The target was an archaeal CoA-binding domain-containing protein.

Target sequence: MPLTSDDDIRSLLDVETIAVVGCSTTPGKAAHEIPAYLQRQGYEIVPINPFAEEILGVRAYDSLADVDQAIDLVDVFRPSEEVPSIVDEVLARHEARGDVEALWLQLGITHEATARAEEAGIRVVQDKCLKVEHQRLRG

Starting nanobody binder, numbered sequentially along the chain: QLQLVESGGGLVQAGGSLRLSCTASGSSSYMGWFRQGPGKEREFVAVIDTVDGDTYYVDSVKGRFTISRDNAKNTLYLQMNSLKSEDTAVYYCAAPAGRGIRSAIYWGKGTRVTVSS

Here is the predicted structure of the unmutated complex.
Amino acid sequence: MPLTSDDDIRSLLDVETIAVVGCSTTPGKAAHEIPAYLQRQGYEIVPINPFAEEILGVRAYDSLADVDQAIDLVDVFRPSEEVPSIVDEVLARHEARGDVEALWLQLGITHEATARAEEAGIRVVQDKCLKVEHQRLRG
Amino acid sequence: QLQLVESGGGLVQAGGSLRLSCTASGSSSYMGWFRQGPGKEREFVAVIDTVDGDTYYVDSVKGRFTISRDNAKNTLYLQMNSLKSEDTAVYYCAAPAGRGIRSAIYWGKGTRVTVSS
Repeated sequence: MPLTSDDDIRSLLDVETIAVVGCSTTPGKAAHEIPAYLQRQGYEIVPINPFAEEILGVRAYDSLADVDQAIDLVDVFRPSEEVPSIVDEVLARHEARGDVEALWLQLGITHEATARAEEAGIRVVQDKCLKVEHQRLRG
Repeated sequence: QLQLVESGGGLVQAGGSLRLSCTASGSSSYMGWFRQGPGKEREFVAVIDTVDGDTYYVDSVKGRFTISRDNAKNTLYLQMNSLKSEDTAVYYCAAPAGRGIRSAIYWGKGTRVTVSS
């Protein structure tokens, strides 16, 4: 079951490295502004965008599989119907590298396919904004 | 099966403009244009993310070409301005079968653009 309690969500805010699937190059969009906020808060942001070389002053990667460093949390800005394939990528990465402890679907994004991630021991949050939760729970 | 039909190619003088169209039988997360010039491999030209509207271009066409989409007509456009002889190519409409460009790609048959000096 996706996590909803403040204690569970607070525990996920202690991660270091966040890979952002669907990270946008366009200032003003949520998929740009929220990762920018998290970067300013000290998180290591790893943008995933198959068409950009750099976002937020750091290298962007084509896919989760390509990321050279450990990933703690995967933050998703893609519509719900893409979630099954994103879960496939997360599970493949998790099995190959042993990383990715959490999967976070941003506001308005939900899908039953996240149950597969939970079965693998990955903690899931959905339909919540990471920036809003960070501001609310960490100030 | 996603079907893609291009139109709008033709002969144009250098410095001129053309607008290519591509009608799709369904939707995809991305839609884009590739081209194949004489004796060259097929190369990326432009793509639009159909969800968030972000656009991406190969450097050689930035500022001259504009990709756009009419969601109601499920039609992709490529407005080509300030055309150069090196833009001569067969232009292909393309869409991935799944998420991202690494999935299988559906291709149109292509439309020929010839830029004369």

Every structure and binding effect described here was predicted by computer rather than measured.

## Design 1: Y56H and R99Q

In the Y56H and R99Q double mutant, predicted target binding was greatly diminished relative to the starting design, the initial baseline. Binder Y56 had hydrogen-bonded to target N49 and rested against target F51. Binder R99, although near the like-charged target R78, had lain along target E82 and I86 and formed a salt bridge with E89. The mutant could not be placed reliably on the target, and the cost of each mutation could not be separated.

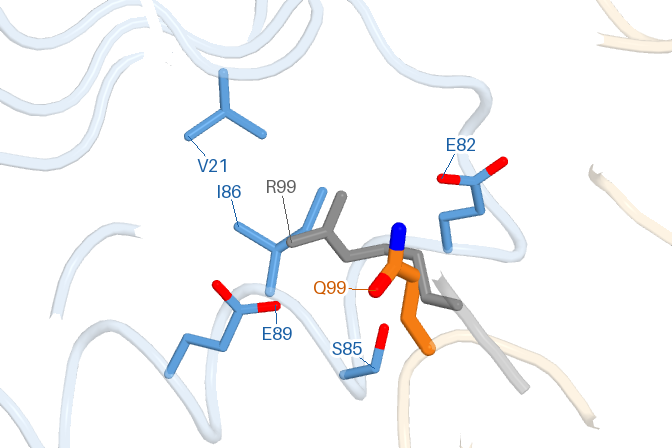
R99Q laid onto the baseline pose, with the old side chain gray, the new one orange, and target residues including E82, I86 and E89 blue. The close-ups each come from a single predicted structure, whose polar contacts are dashed; the text follows the consensus of the predictions, so the two can differ.

## Design 2: D54Y

The D54Y variant was set against the baseline, and its computed binding was far inferior. Binder D54, in CDR2, had hydrogen-bonded to target S24 and T26 and paired with the positive charge of target K29. No dependable bound arrangement emerged for the tyrosine. This polar target loop probably suited a compact carboxylate much better than a bulky, uncharged ring.

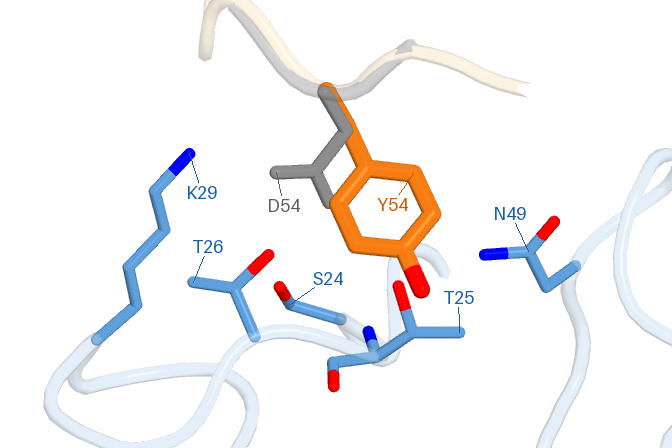
D54Y laid onto the baseline pose, beside target S24, T26 and K29.

## Design 3: Y30W

Under Y30W, predicted affinity for the target went down. Binder Y30 had leaned on the aromatic side chain of target F51. Tryptophan kept the aromatic character, but its larger ring system may not have fitted the same space. The modelled complex was too uncertain to confirm this.

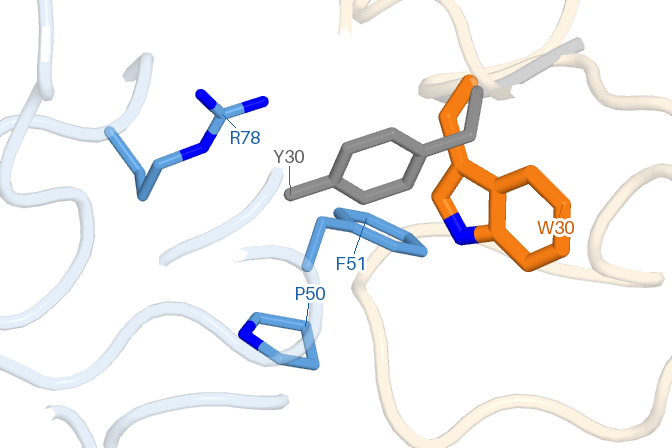
Y30W with target P50, F51 and R78.

## Design 4: V51F

The CDR2 mutation V51F in the binder strengthened predicted binding. Valine had reached only target P79, whereas phenylalanine lay against both R78 and P79. A broad aromatic face can cover a proline ring and part of an arginine side chain, which plausibly explained the gain. This design became the baseline, so both binder and target now had an F51.

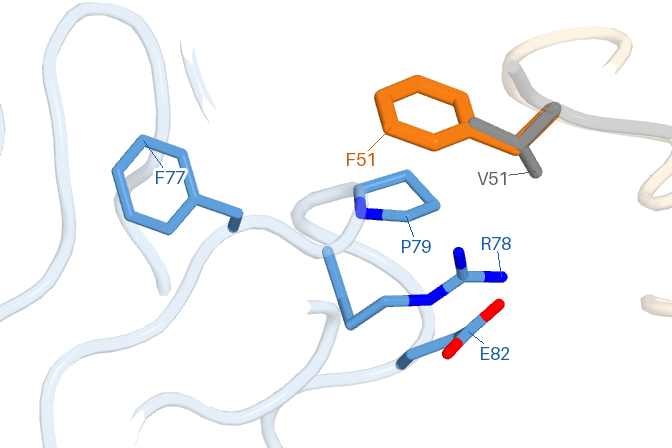
V51F with target F77, R78, P79 and E82.

## Design 5: R99G

R99G could be thought of as a neutral mutation for predicted binding. Binder R99 had formed salt bridges with target E82 and E89 and contacted I86, while glycine only grazed target E81, E82 and S85. However, the binder moved on the target: its Y30 gained packing and a hydrogen bond with target R78, and its F44 met target F51. These contacts may have offset the loss. The baseline kept R99.

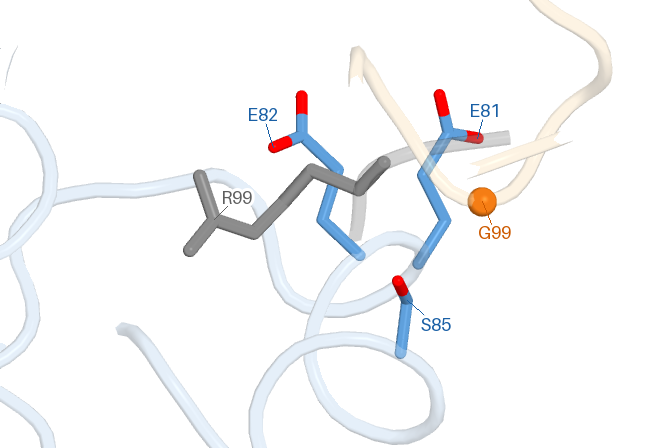
R99G near target E81, E82 and S85, with the old binder laid onto the new pose.

## Design 6: F51L and I101A

In this model, F51L with I101A appeared to leave the binder much worse at binding the target. Binder F51 had covered target R78 and P79, while binder I101 had no consistent partner in the baseline. The variant had no trustworthy docking position. Losing the aromatic face was a plausible cause, but alanine might also have altered the binder's CDR3 loop.

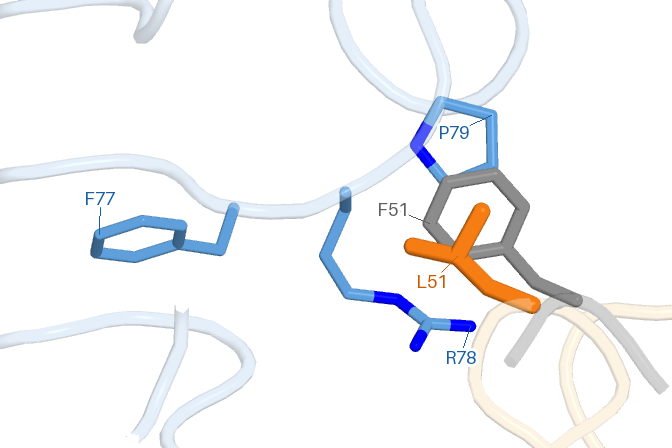
Binder mutation F51L with target F77, R78 and P79.

## Design 7: G100H

In mutant G100H, predicted target binding was enhanced. Binder G100 had made no lasting contact. Histidine nestled against target D62, S63 and E89, hydrogen-bonding to E89 and to the backbone of D62. The backbone of binder I101 also gained a hydrogen bond to target D62. With a flat ring able to donate and accept hydrogen bonds, histidine seemed well suited to this polar patch between a target loop and helix. The baseline now carried V51F and G100H.

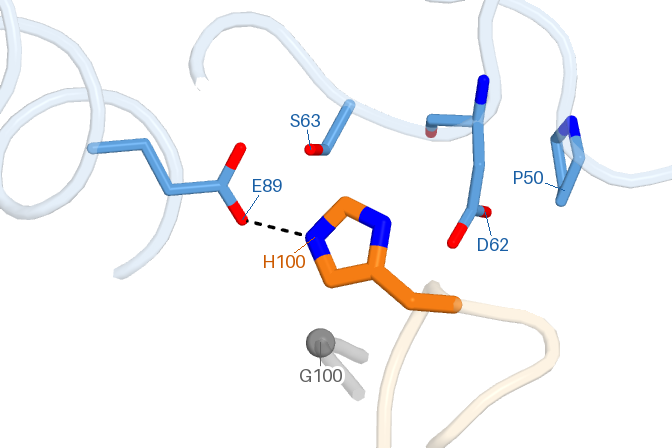
G100H near target D62, S63 and E89, with the old binder laid onto the new pose.

## Design 8: P96L and R99G

The variant with P96L and R99G was compared with the baseline, and its modelled binding proved inferior. Binder L96 reached target F51, where proline had made no steady contact. Glycine, however, gave up the arginine's packing on target E82 and I86, its hydrogen bond to S85 and its salt bridge with E89. Binder H100 and I101 also lost their hydrogen bonds to target D62. These losses apparently outweighed the new packing, although this design isolated neither mutation.

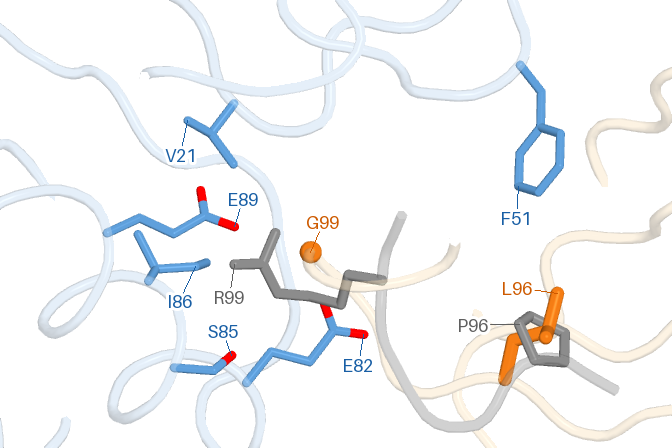
P96L and R99G with target F51, E82, S85, I86 and E89.

## Design 9: S29R and F51Y

With S29R and F51Y, expected affinity fell. Binder position 29 traded a hydrogen bond to target E82 for a salt bridge, but brought a positive charge close to target R78. Binder Y51 kept the contact with target P79 and lost that with R78, while binder R99 lost its packing on target E82 and its hydrogen bond to S85. Either mutation could have been responsible.

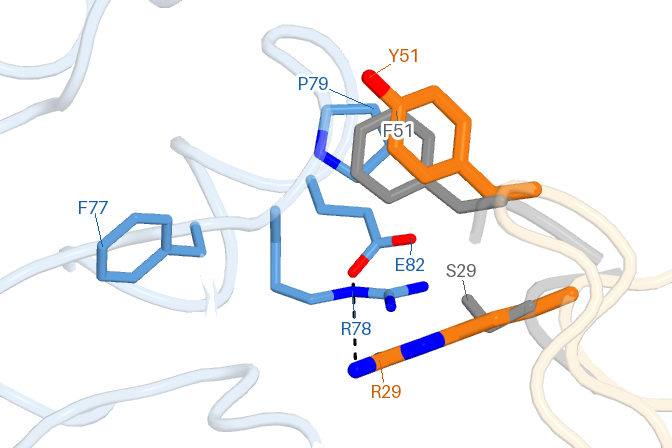
Binder mutations S29R and F51Y with target R78, P79 and E82.

## Design 10: R99G

The CDR3 mutation R99G, now made alone in the binder carrying H100, weakened predicted binding. Glycine kept no regular contact with the target helix spanning E82 to E89, and the hydrogen bonds from binder H100 and I101 to target D62 disappeared again. The same mutation had been neutral in design 5, so its effect depended on the background. Once H100 was present, arginine may have helped hold its neighbors in place.

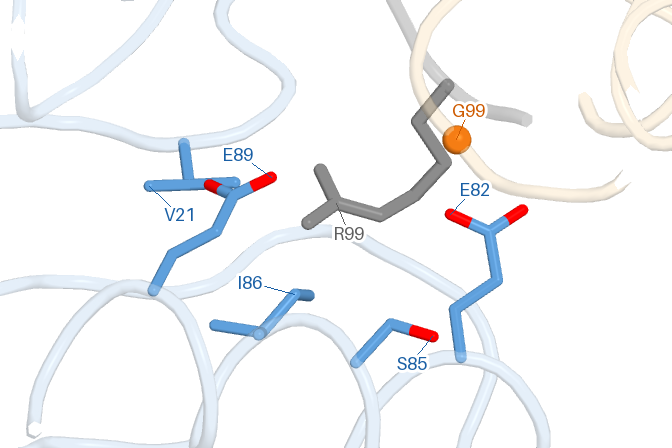
R99G with target E82, S85, I86 and E89.

## Design 11: R99T

R99T amounted to a large downgrade in computed binding. Threonine only brushed target E82 and S85 and offered no charge to E89. Binder H100 also lost its hydrogen bond to the target D62 backbone and its contact with S63. A short, neutral side chain probably could not replace arginine here, though the contacts did not explain why threonine fared worse than glycine.

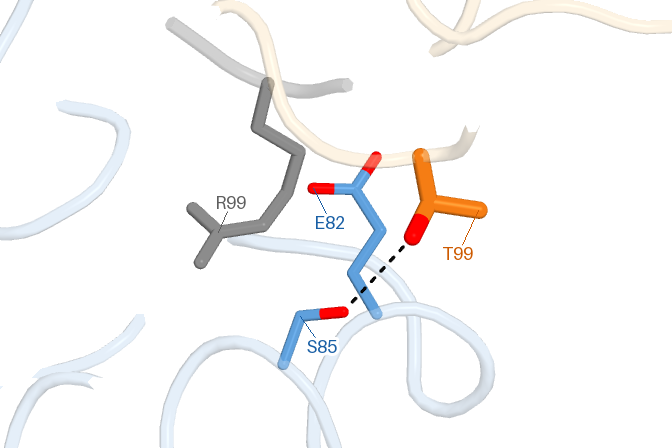
R99T near target E82 and S85, with the old binder laid onto the new pose.

## Design 12: S29R

As modelled, S29R alone left the binder worse at binding the target. Arginine again replaced serine's hydrogen bond with a salt bridge to target E82, close to the like charge of target R78. Binder F51 lost contact with target R78, and binder R99 loosened its hold on target E82 and S85. Repulsion and crowding likely cost more than the salt bridge returned. S29R could therefore have accounted for design 9, leaving the effect of F51Y unresolved.

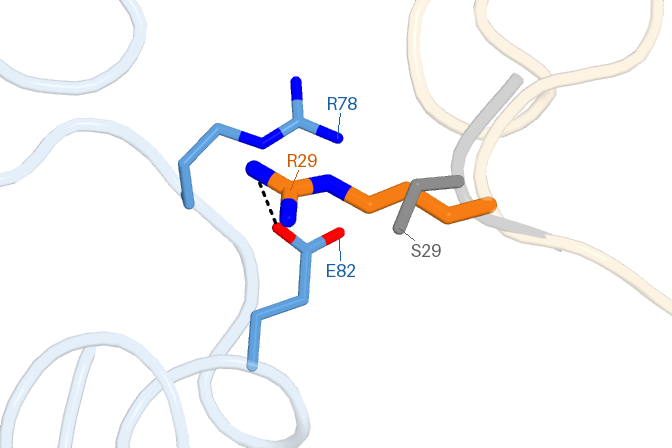
S29R with target R78 and E82.

## Design 13: D52N and P96L

In the D52N and P96L double mutant, computed target binding was enhanced. Binder N52 kept the aspartate's hydrogen bond to target K29, made through the binder backbone and so needing no side-chain charge. Binder L96 added a hydrophobic contact with target F51 that proline had lacked, and binder Y56 gained one with target T25. Fuller burial of target F51 was a reasonable explanation, but removing a charge might also have helped. Both mutations entered the baseline and shared the credit.

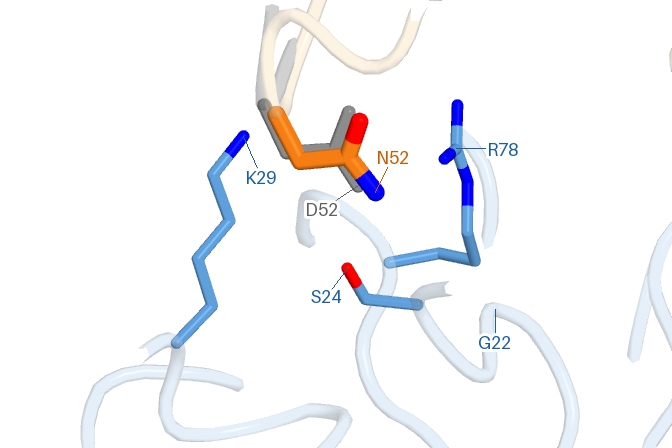
D52N with target G22, S24, K29 and R78.

## Design 14: G53L

When the G53L variant was set against the baseline, its predicted binding was about the same. Glycine and leucine alike only skimmed target K29, suggesting that the added side chain found little surface to bury. The baseline kept G53.

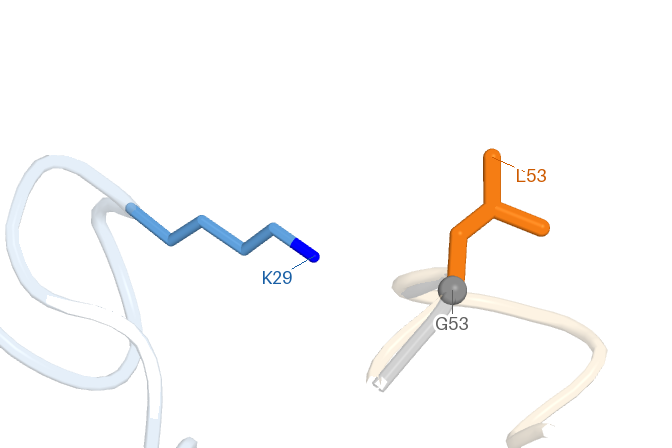
G53L with target K29.

## Design 15: R99S

Under R99S, modelled affinity went down. Binder R99 had formed salt bridges with target E82 and E89 and a hydrogen bond with S85, whereas serine made only glancing contacts there. Binder H100 once more lost its bond to the target D62 backbone. This supported the idea that arginine both gripped the helix and steadied CDR3.

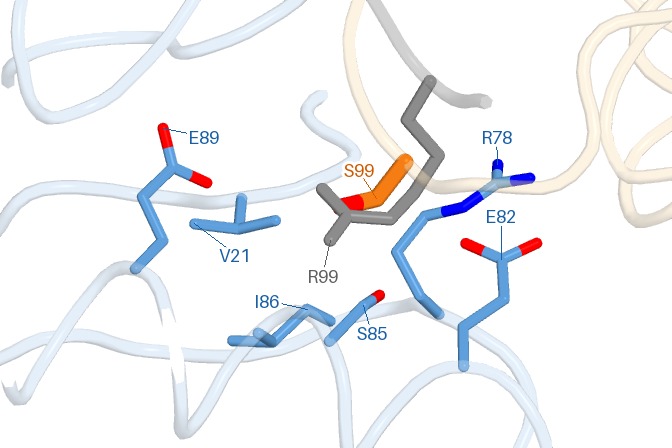
R99S with target E82, S85, I86 and E89.

## Design 16: Y56I

The aromatic-to-aliphatic mutation Y56I in the binder weakened predicted binding. Isoleucine still touched target F51 and added target A52, but lost tyrosine's hydrogen bond to target N49 and its contact with T25. The position seemed to need the ring's reach and polar hydroxyl as well as hydrophobic bulk.

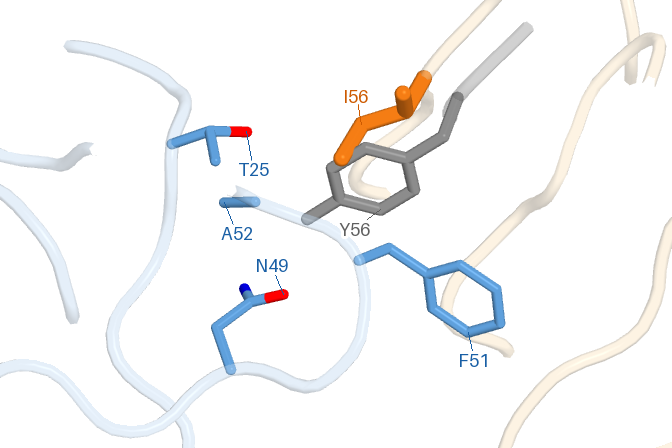
Y56I with target T25, N49, F51 and A52.

## The resulting binder

Design 13 was the best overall, carrying V51F, D52N, P96L and G100H. Its predicted binding was far better than that of the starting design, and its interface was modelled with confidence.

Final sequence: QLQLVESGGGLVQAGGSLRLSCTASGSSSYMGWFRQGPGKEREFVAVIDTFNGDTYYVDSVKGRFTISRDNAKNTLYLQMNSLKSEDTAVYYCAALAGRHIRSAIYWGKGTRVTVSS

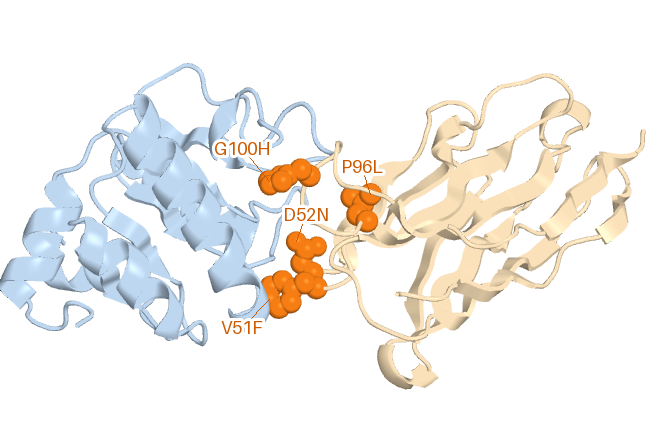
The whole final complex, with the target pale blue, the binder pale orange, and side chains that differ from the start as orange spheres.

## What this target wanted

The predictions favored hydrophobic cover at two sites. Target F51 was surrounded by binder Y30, V47, Y56, L96 and I101, with Y56 also hydrogen-bonding to target N49. Target R78 and P79 were best served by phenylalanine at binder position 51, alongside a salt bridge from binder D49 to target R78.

Elsewhere they favored matched polar groups: a small acid at binder position 54 for the target loop from S24 to K29, a long, positive arginine at binder 99 for the acidic target helix, and histidine at binder 100 to span target D62 and E89. Binder position 52 bonded through its backbone and accommodated neutral asparagine when paired with L96.

The binder changes that the predictions argued against were tyrosine at 54, tryptophan at 30, isoleucine at 56, a short side chain at 99 once H100 was present, and arginine at 29, whose charge sat close to target R78.